Nanobody design against a Paracoccus DUF192 domain-containing protein

Target sequence: MKLRAATVFLALLAYNPSLALAATCHPDRALFQGRGAPVEVSVEIADSGKERARGLMFRRDLPPGQGMLFIYESPQPISFWMRNTLIPLDMIFIDARGEVRHVHPMAQPLDETEIPGAAPGDPEPERLMVLEVPGGDAARLGIRPGMVLSHPRLPQDGALAPCD

Starting nanobody (residues numbered sequentially along the chain): QVQLQESGGGLVQAGGSLRLSCAASERLSSFKAMGWFRQAPGREREFLAQIIISSGRTYYAESVKDRTTISRDNAKNTVYLEMNNLNADDTGIYFCAAAKRGFGIDEEKYDYWGQGTQVTVSS

Structure prediction before any mutation:
């Protein structure tokens, strides 16, 4: 007689670390969710006209996985440029629901050519936030249009991925 | 040299309306956006309204959006600001601004500025 040893899988009821990060917001962290594993960027905040105008100007480095989150009072059409910016940047344009709507990769140092926050023909060009990361980091981290930001500064009632 | 000239300022009764004009020295289609700002005494200059020239899309500051309209007349190279239901807090210098290289609510986006026109709201 063979006794069947029932291997009981103890379900870890405590938590899944990836799910816990998705459920928890912090002002200094931008959490992006999509089809793959969640992506986190450590952020400085620029949320006044003076801070946004300064941005990352004159910085000589910005470590991978770090960025600056530009926050506006309300959704509006916006454009960016690389005036006085010494390092290449990726620009990630985010709407009021937290959806990544447009990514402009590898903006070049000192290039004052306009970078619109919306692709041509976008019927909803308004953006609430912009994340700047080191040039190439959006691709390396897998941040793409359609991914969704969780952050406490998004209006939570309309957010696609609200905070806990 | 781009020149912007505001007109239509002056004394306005509380509860009344203002209509400002901004004539540009060149065709509006040479700009990406035009906007209106104001500066009350002792305060920082604040954004009021923007029009994106190519699309005609408008955007307004939340504090004034329910009583404010920006519009344009391409044939006259002119942009307008209308504001209704004025009160004493609307007193200040009103500026027209134009952007050739970008757009947005921050002043840094605007390359050219008018001299401003005074609006005074009396009780």
């Amino acid at each position: 007689m063979k006794l069947r040893a029932a291997t009981v899988f103890l379900a870890l009821l405590a938590y899944n670390p990836s799910l816990a990060l998705a459920a928890t917001c912090h002002p200094d962290r931008a959490l992006f969710q999509g089809r793959g594993a969640p992506v986190e960027v450590s952020v400085e905040i620029a949320d006044s006209g003076k801070e946004r105008a300064r941005g990352l100007m004159f910085r000589r480095d910005l470590p991978p996985g770090q960025g600056m989150l530009f926050i506006y009072e309300s959704p509006q059409p916006i454009s960016f440029w690389m005036r006085n910016t010494l390092i290449p940047l990726d620009m990630i344009f985010i709407d009021a629901r937290g959806e990544v709507r447009h990514v402009h990769p590898m903006a070049q140092p000192l290039d004052e050519t306009e970078i619109p926050g919306a692709a041509p023909g976008d019927p909803e060009p308004e953006r609430l936030m912009v994340l700047e990361v080191p040039g190439g980091d959006a691709a390396r981290l897998g941040i793409r249009p359609g991914m969704v930001l969780s952050h406490p500064r998004l209006p939570q009632d309309g957010a696609l991925a609200p905070c806990d | 040299q781009v020149q912007l000239q505001e007109s239509g300022g002056g004394l306005v009764q509380a509860g009344g309306s203002l209509r400002l004009s901004c004539a540009a020295s060149e065709r509006l289609s040479s700009f990406k956006a035009m906007g209106w700002f104001r500066q009350a005494p002792g305060r920082e200059r604040e954004f009021l309204a923007q029009i994106i020239i190519s699309s005609g899309r408008t955007y307004y500051a939340e504090s004034v959006k329910d009583r404010t309209t920006i519009s344009r007349d391409n044939a006259k190279n002119t942009v307008y600001l209308e504001m209704n239901n004025l009160n004493a807090d609307d007193t200040g210098i009103y500026f027209c601004a134009a952007a050739k290289r970008g757009f947005g609510i921050d002043e840094e986006k605007y390359d050219y500025w008018g001299q401003g026109t005074q609006v005074t709201v009396s009780s």

All structures and outcomes below are computed predictions, and none has been tested in the laboratory.

Variant 1. Y59N replaced a tyrosine in the nanobody's CDR2 that lay against Q76 and P77 in a target loop. Predicted affinity was essentially unchanged, and the starting design remained the baseline. The smaller asparagine still reached target Q76 but no longer met P77. In this setting, the contact between the tyrosine and the proline appeared to contribute little.

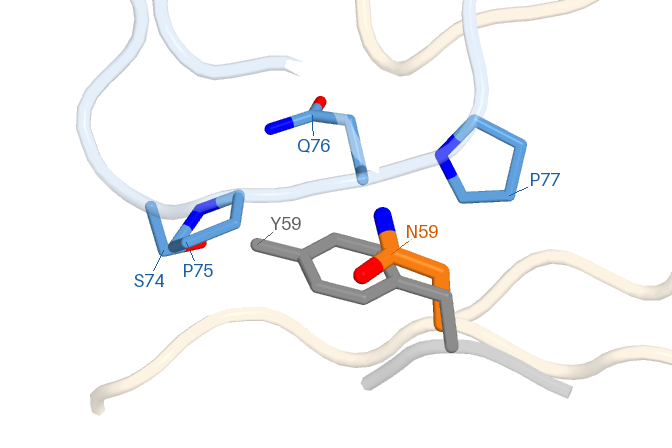
Y59N beside target S74, P75, Q76 and P77, with the old side chain in gray, the new one in orange and the target's residues in blue. In every panel, a dashed line is a polar contact in that particular model; some don't hold up in repeat predictions, and the text doesn't count them.

Variant 2. D111G removed the side chain of a CDR3 aspartate that had no lasting contact with the target. Predicted affinity increased, and this variant became the baseline. The glycine made no steady contact either, but nanobody R101 gained a hydrogen bond to the backbone of target E112. The effect was probably indirect: glycine allows backbone angles that other residues disfavor, and may have let CDR3 settle differently. Removing a negative charge may also have helped near a site with several glutamates.

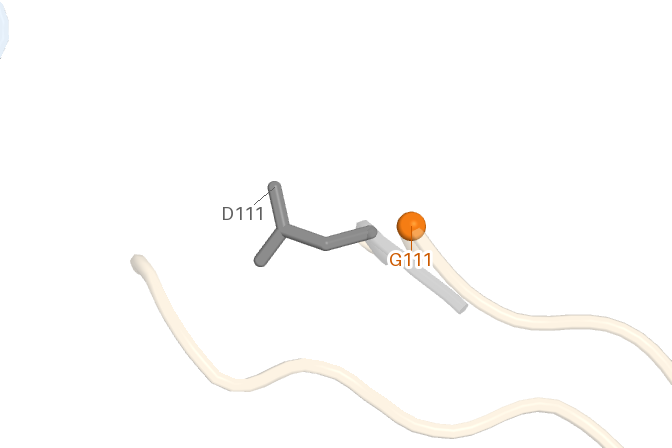
D111G, with no target residue close enough to be drawn.

Variant 3. I52F put an aromatic ring in place of a CDR2 isoleucine that rested on target P77. Predicted affinity fell sharply, and I52 was retained. The phenylalanine still touched P77, and CDR3 picked up contacts, with G102 forming a backbone hydrogen bond to target E114 and F103 reaching target P116. However, nanobody R57 lost its hold on target P123, P125 and E126. The larger ring probably shifted the nanobody on the surface, at a cost that the new contacts did not repay.

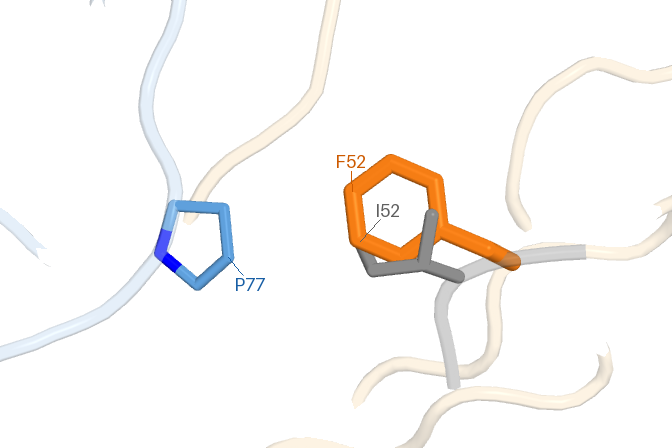
I52F next to target P77.

Variant 4. K32N changed a CDR1 lysine that lay along target E114 and formed a salt bridge with it. The variant was expected to be a weaker binder than the baseline and was dropped. Asparagine made no steady contact with the target, and nanobody K109 also lost a contact with target W81. Being short and neutral, asparagine lacks both the reach and the charge to pair with the glutamate, which likely accounted for the decrease.

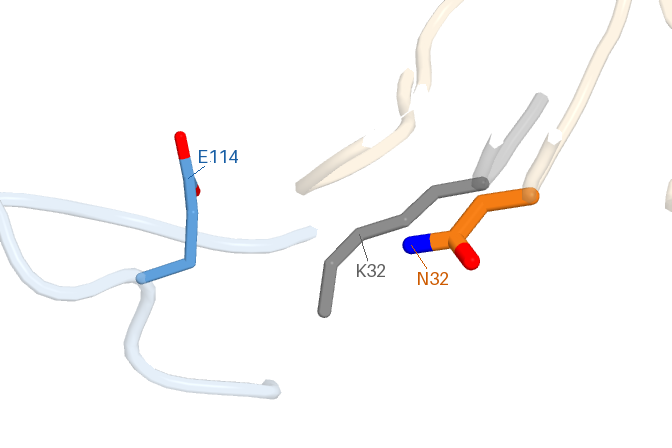
K32N with target E114.

Variant 5. D106Y exchanged a CDR3 aspartate, which formed a salt bridge with R52 on a target helix, for tyrosine. Predicted affinity decreased steeply, so the baseline stood. The nanobody could no longer be placed reliably on the target, leaving no new contacts to interpret. Loss of the negative charge facing the arginine was a plausible cause, although this variant alone could not separate that from the added bulk.

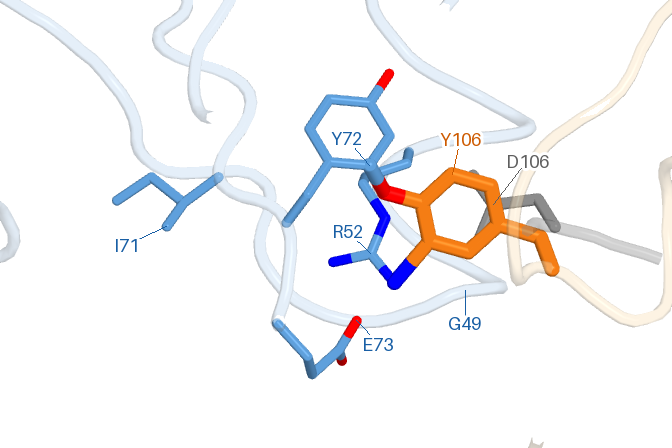
D106Y among target G49, R52, I71, Y72 and E73.

Variant 6. F103K introduced a charge at a central CDR3 position. The phenylalanine had contacted target P77, I78, S79 and E114, while its main chain was hydrogen bonded to S79. This mutation was expected to reduce affinity greatly and was not kept. The modelled binding position became uncertain. Lysine probably suited the nonpolar surface of P77 and I78 poorly, since a charged group is costly to shield from water, and the nearby E114 evidently did not compensate.

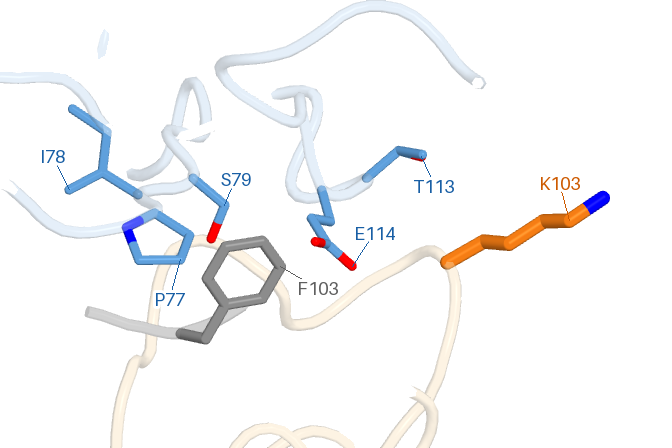
F103K, superimposed on the baseline complex, with target P77, I78, S79, T113 and E114.

Variant 7. E108A shortened a CDR3 glutamate that sat against A53 in the target helix. Predicted affinity fell, and the glutamate stayed. Alanine only grazed target A53, W81 and R83. Nanobody R101 gained a contact with W81, but in CDR2, R57 lost its hydrogen bond to the backbone of target P123 and Y59 lost a contact it had in this baseline with target E126. The longer side chain may have braced the nanobody against the helix, so that trimming it loosened contacts some distance away.

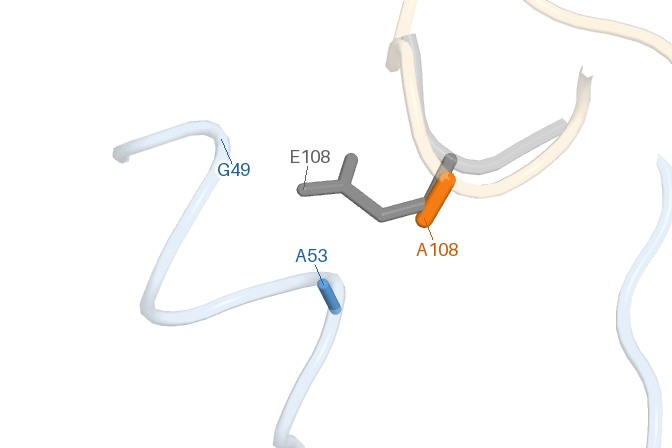
E108A near target G49 and A53.

Variant 8. F103I placed a branched aliphatic side chain where the CDR3 phenylalanine had met target P77, I78, S79 and E114. Predicted affinity rose, and the baseline now carried D111G/F103I. Isoleucine kept the nonpolar contacts with P77 and I78 and the main-chain hydrogen bonds to S79, while no longer lying against S79 or E114. Taken with the lysine result, this suggested that the position needed hydrophobicity but not a ring. Isoleucine also favors an extended backbone, which may have supported the pairing with S79.

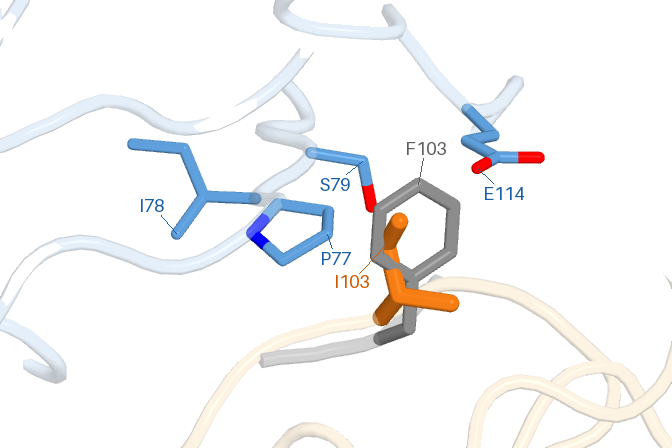
F103I with target P77, I78, S79 and E114.

Variant 9. D106F substituted phenylalanine for the CDR3 aspartate paired with target R52. The result was expected to be a much weaker binder and was set aside. As with tyrosine, no dependable binding arrangement emerged. An aromatic ring can stack against arginine, but neither ring appeared able to stand in for the salt bridge, with or without a hydroxyl group.

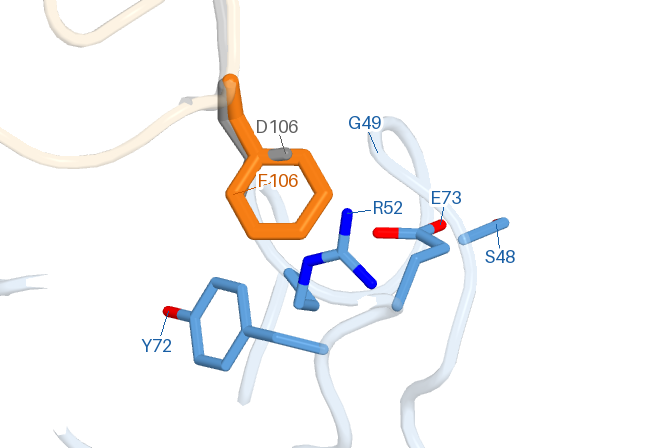
D106F, superimposed on the baseline complex, with target S48, G49, R52, Y72 and E73.

Variant 10. G104W put the largest side chain at a CDR3 glycine that only brushed target P77 and I78. Predicted affinity dropped heavily, and G104 was kept. The complex could not be modelled with confidence, so the cause remained uncertain. The glycine directly followed the residue that paired with target S79, and there may have been no room for an indole there. The loop may also have needed a backbone shape that glycine adopts most easily.

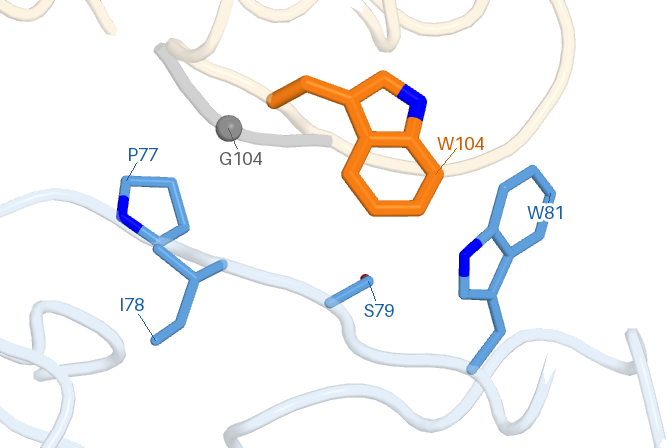
G104W beside target P77, I78, S79 and W81.

Variant 11. R57F replaced a CDR2 arginine that donated a hydrogen bond to the backbone of target P123, lay against P125 and formed a salt bridge with E126. A large decrease in predicted affinity followed, leaving the baseline as it was. Phenylalanine touched target P77 and E126, while nanobody R101 gained contact with target W81 and I103 with target S79. The ring could supply neither a positive charge nor a hydrogen bond, and the added surface contact apparently did not make up for them.

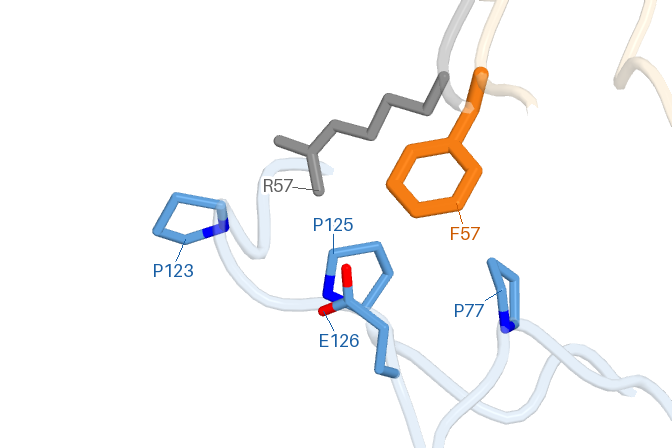
R57F with target P77, P123, P125 and E126.

Variant 12. I105H changed a CDR3 isoleucine that nestled against target Y72 and Q76. The mutation was expected to enhance affinity and was carried forward, making D111G/F103I/I105H the baseline. Histidine gave up Y72 but stayed against Q76 and hydrogen bonded to it through both its side chain and its backbone. Elsewhere in the nanobody, I103 gained contact with target S79, Y59 lost contact with Q76, and D106 came near the like-charged target E73. Giving the glutamine a polar partner probably outweighed the lost contacts and any repulsion.

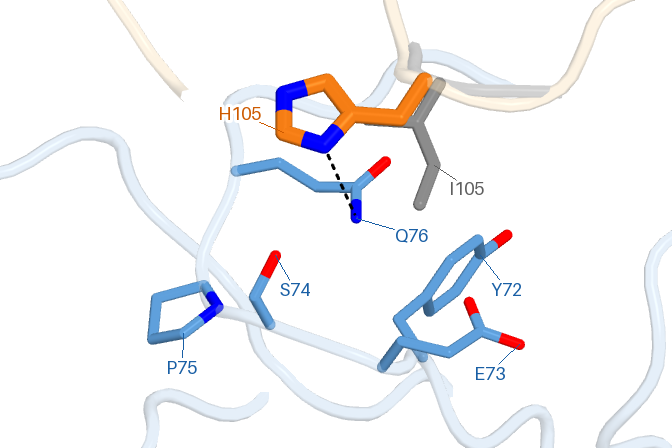
I105H alongside target Y72, E73, S74, P75 and Q76.

Variant 13. Y59N was applied again, this time to a baseline in which the CDR2 tyrosine touched target P77 and E126 and was hydrogen bonded to E126. Predicted affinity decreased, and the tyrosine was retained. Asparagine kept only the P77 contact, and nanobody I103 no longer lay against target S79. The difference from variant 1 probably arose because the tyrosine now had a hydrogen bond to lose. The same mutation can matter more once other changes have altered the interface.

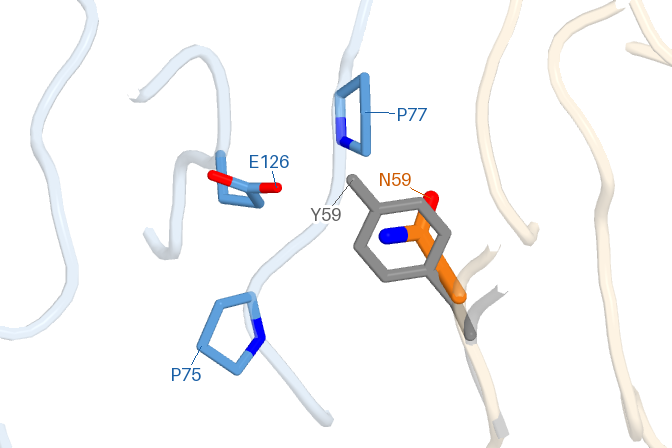
Y59N with target P75, P77 and E126.

Variant 14. D106Y was also repeated on this baseline, where the CDR3 aspartate bridged to target R52 but sat close to the negative charge of target E73. Predicted affinity again fell steeply, and the variant was discarded. Its placement on the target was once more unreliable. Any relief from repulsion by E73 seemed minor beside the loss of the pairing with R52.

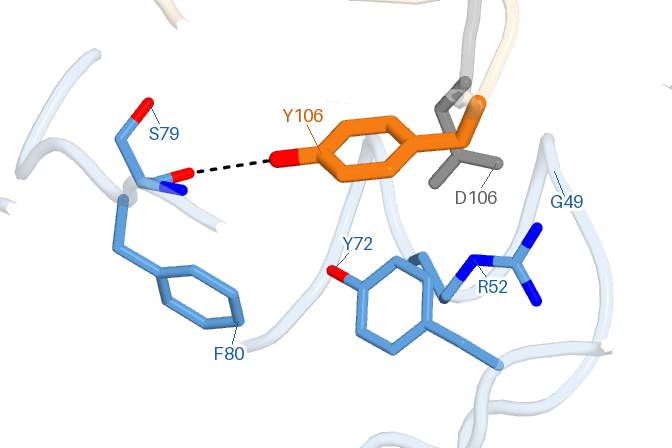
D106Y among target G49, R52, Y72, S79 and F80.

Variant 15. D106S put a small, neutral, polar residue in place of the same aspartate near target R52 and E73. This variant was expected to be a far weaker binder, so D106 remained. Serine made only glancing contact with target R52, Y72 and Q76. Because a small side chain fared poorly just as the aromatic ones had, bulk alone could not explain the results at this position. The missing salt bridge was the likeliest common cause.

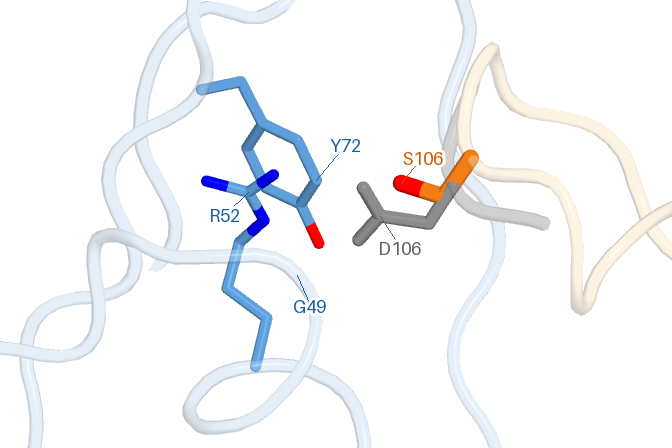
D106S near target G49, R52 and Y72.

Variant 16. Y59L swapped the CDR2 tyrosine, with its contact to target P77 and hydrogen bond to E126, for leucine. The change was expected to reduce affinity substantially and was not adopted. Leucine touched target Q76 and P77 but not E126. Nanobody R57 also lost its hydrogen bond to the backbone of target P123, and I103 ceased to lie against target S79. Like asparagine, leucine failed to engage E126, and the further disturbance of R57 may explain why it cost more.

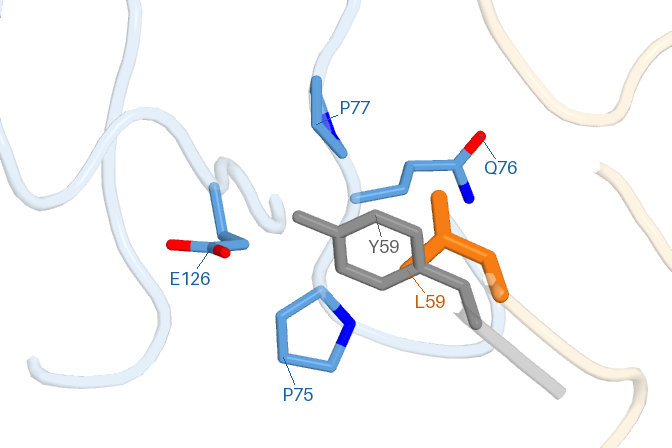
Y59L with target P75, Q76, P77 and E126.

Variant 17. K32R exchanged one basic residue for another at the CDR1 position that formed a salt bridge with target E114. Predicted affinity stayed about level, and the baseline kept its lysine. Arginine formed the same salt bridge. Together with the asparagine result, this suggested that a long, positively charged side chain mattered here, and that either basic residue could provide it.

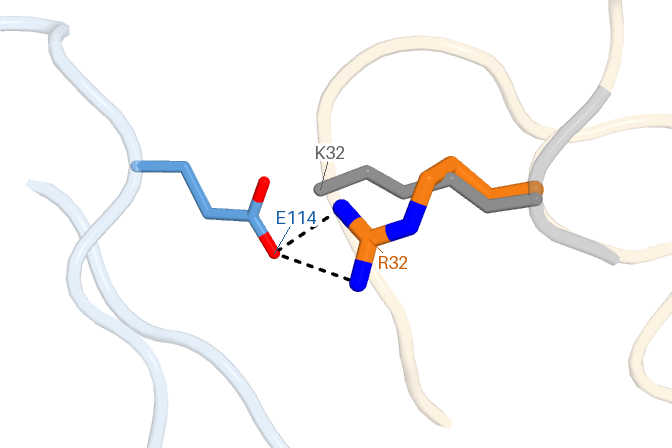
K32R with target E114.

The best design overall was variant 12, carrying D111G/F103I/I105H, all in CDR3. Its predicted affinity was far higher than that of the starting nanobody, and its interface was modelled with confidence.

Final sequence: QVQLQESGGGLVQAGGSLRLSCAASERLSSFKAMGWFRQAPGREREFLAQIIISSGRTYYAESVKDRTTISRDNAKNTVYLEMNNLNADDTGIYFCAAAKRGIGHDEEKYGYWGQGTQVTVSS

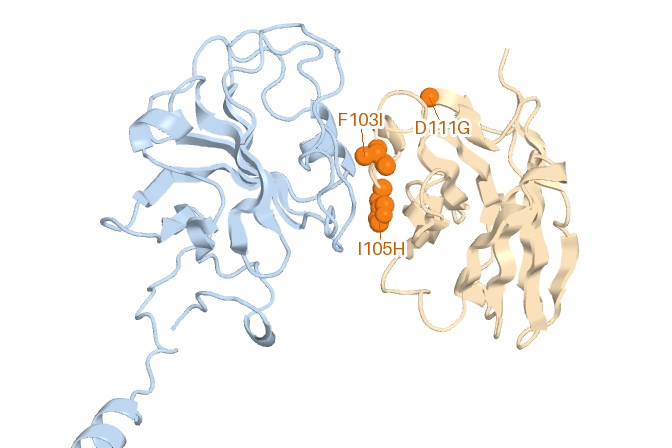
The whole final complex, with the target in pale blue, the nanobody in pale orange and the side chains that differ from the start as orange spheres.

The predictions favored a nanobody whose CDR3 ran along the target loop from Q76 to S79. Position 103 did best with a compact hydrophobic side chain against target P77 and I78, with its backbone hydrogen bonded to S79, and position 105 with a histidine able to hydrogen bond to target Q76. Glycine was preferred to tryptophan at 104 and, probably for indirect reasons, to aspartate at 111.

Around this center, the predictions favored complementary charges: nanobody D106 for target R52, R57 for target E126 and the backbone of P123, and lysine or arginine at 32 for target E114. Support came from nanobody I52 against target P77, E108 against target A53, and Y59 once it could hydrogen bond to target E126. They argued against neutralizing any of the salt bridges at 32, 57 and 106, placing lysine at 103, putting bulky rings at 52 or 104, trimming E108, or replacing Y59 in the final interface.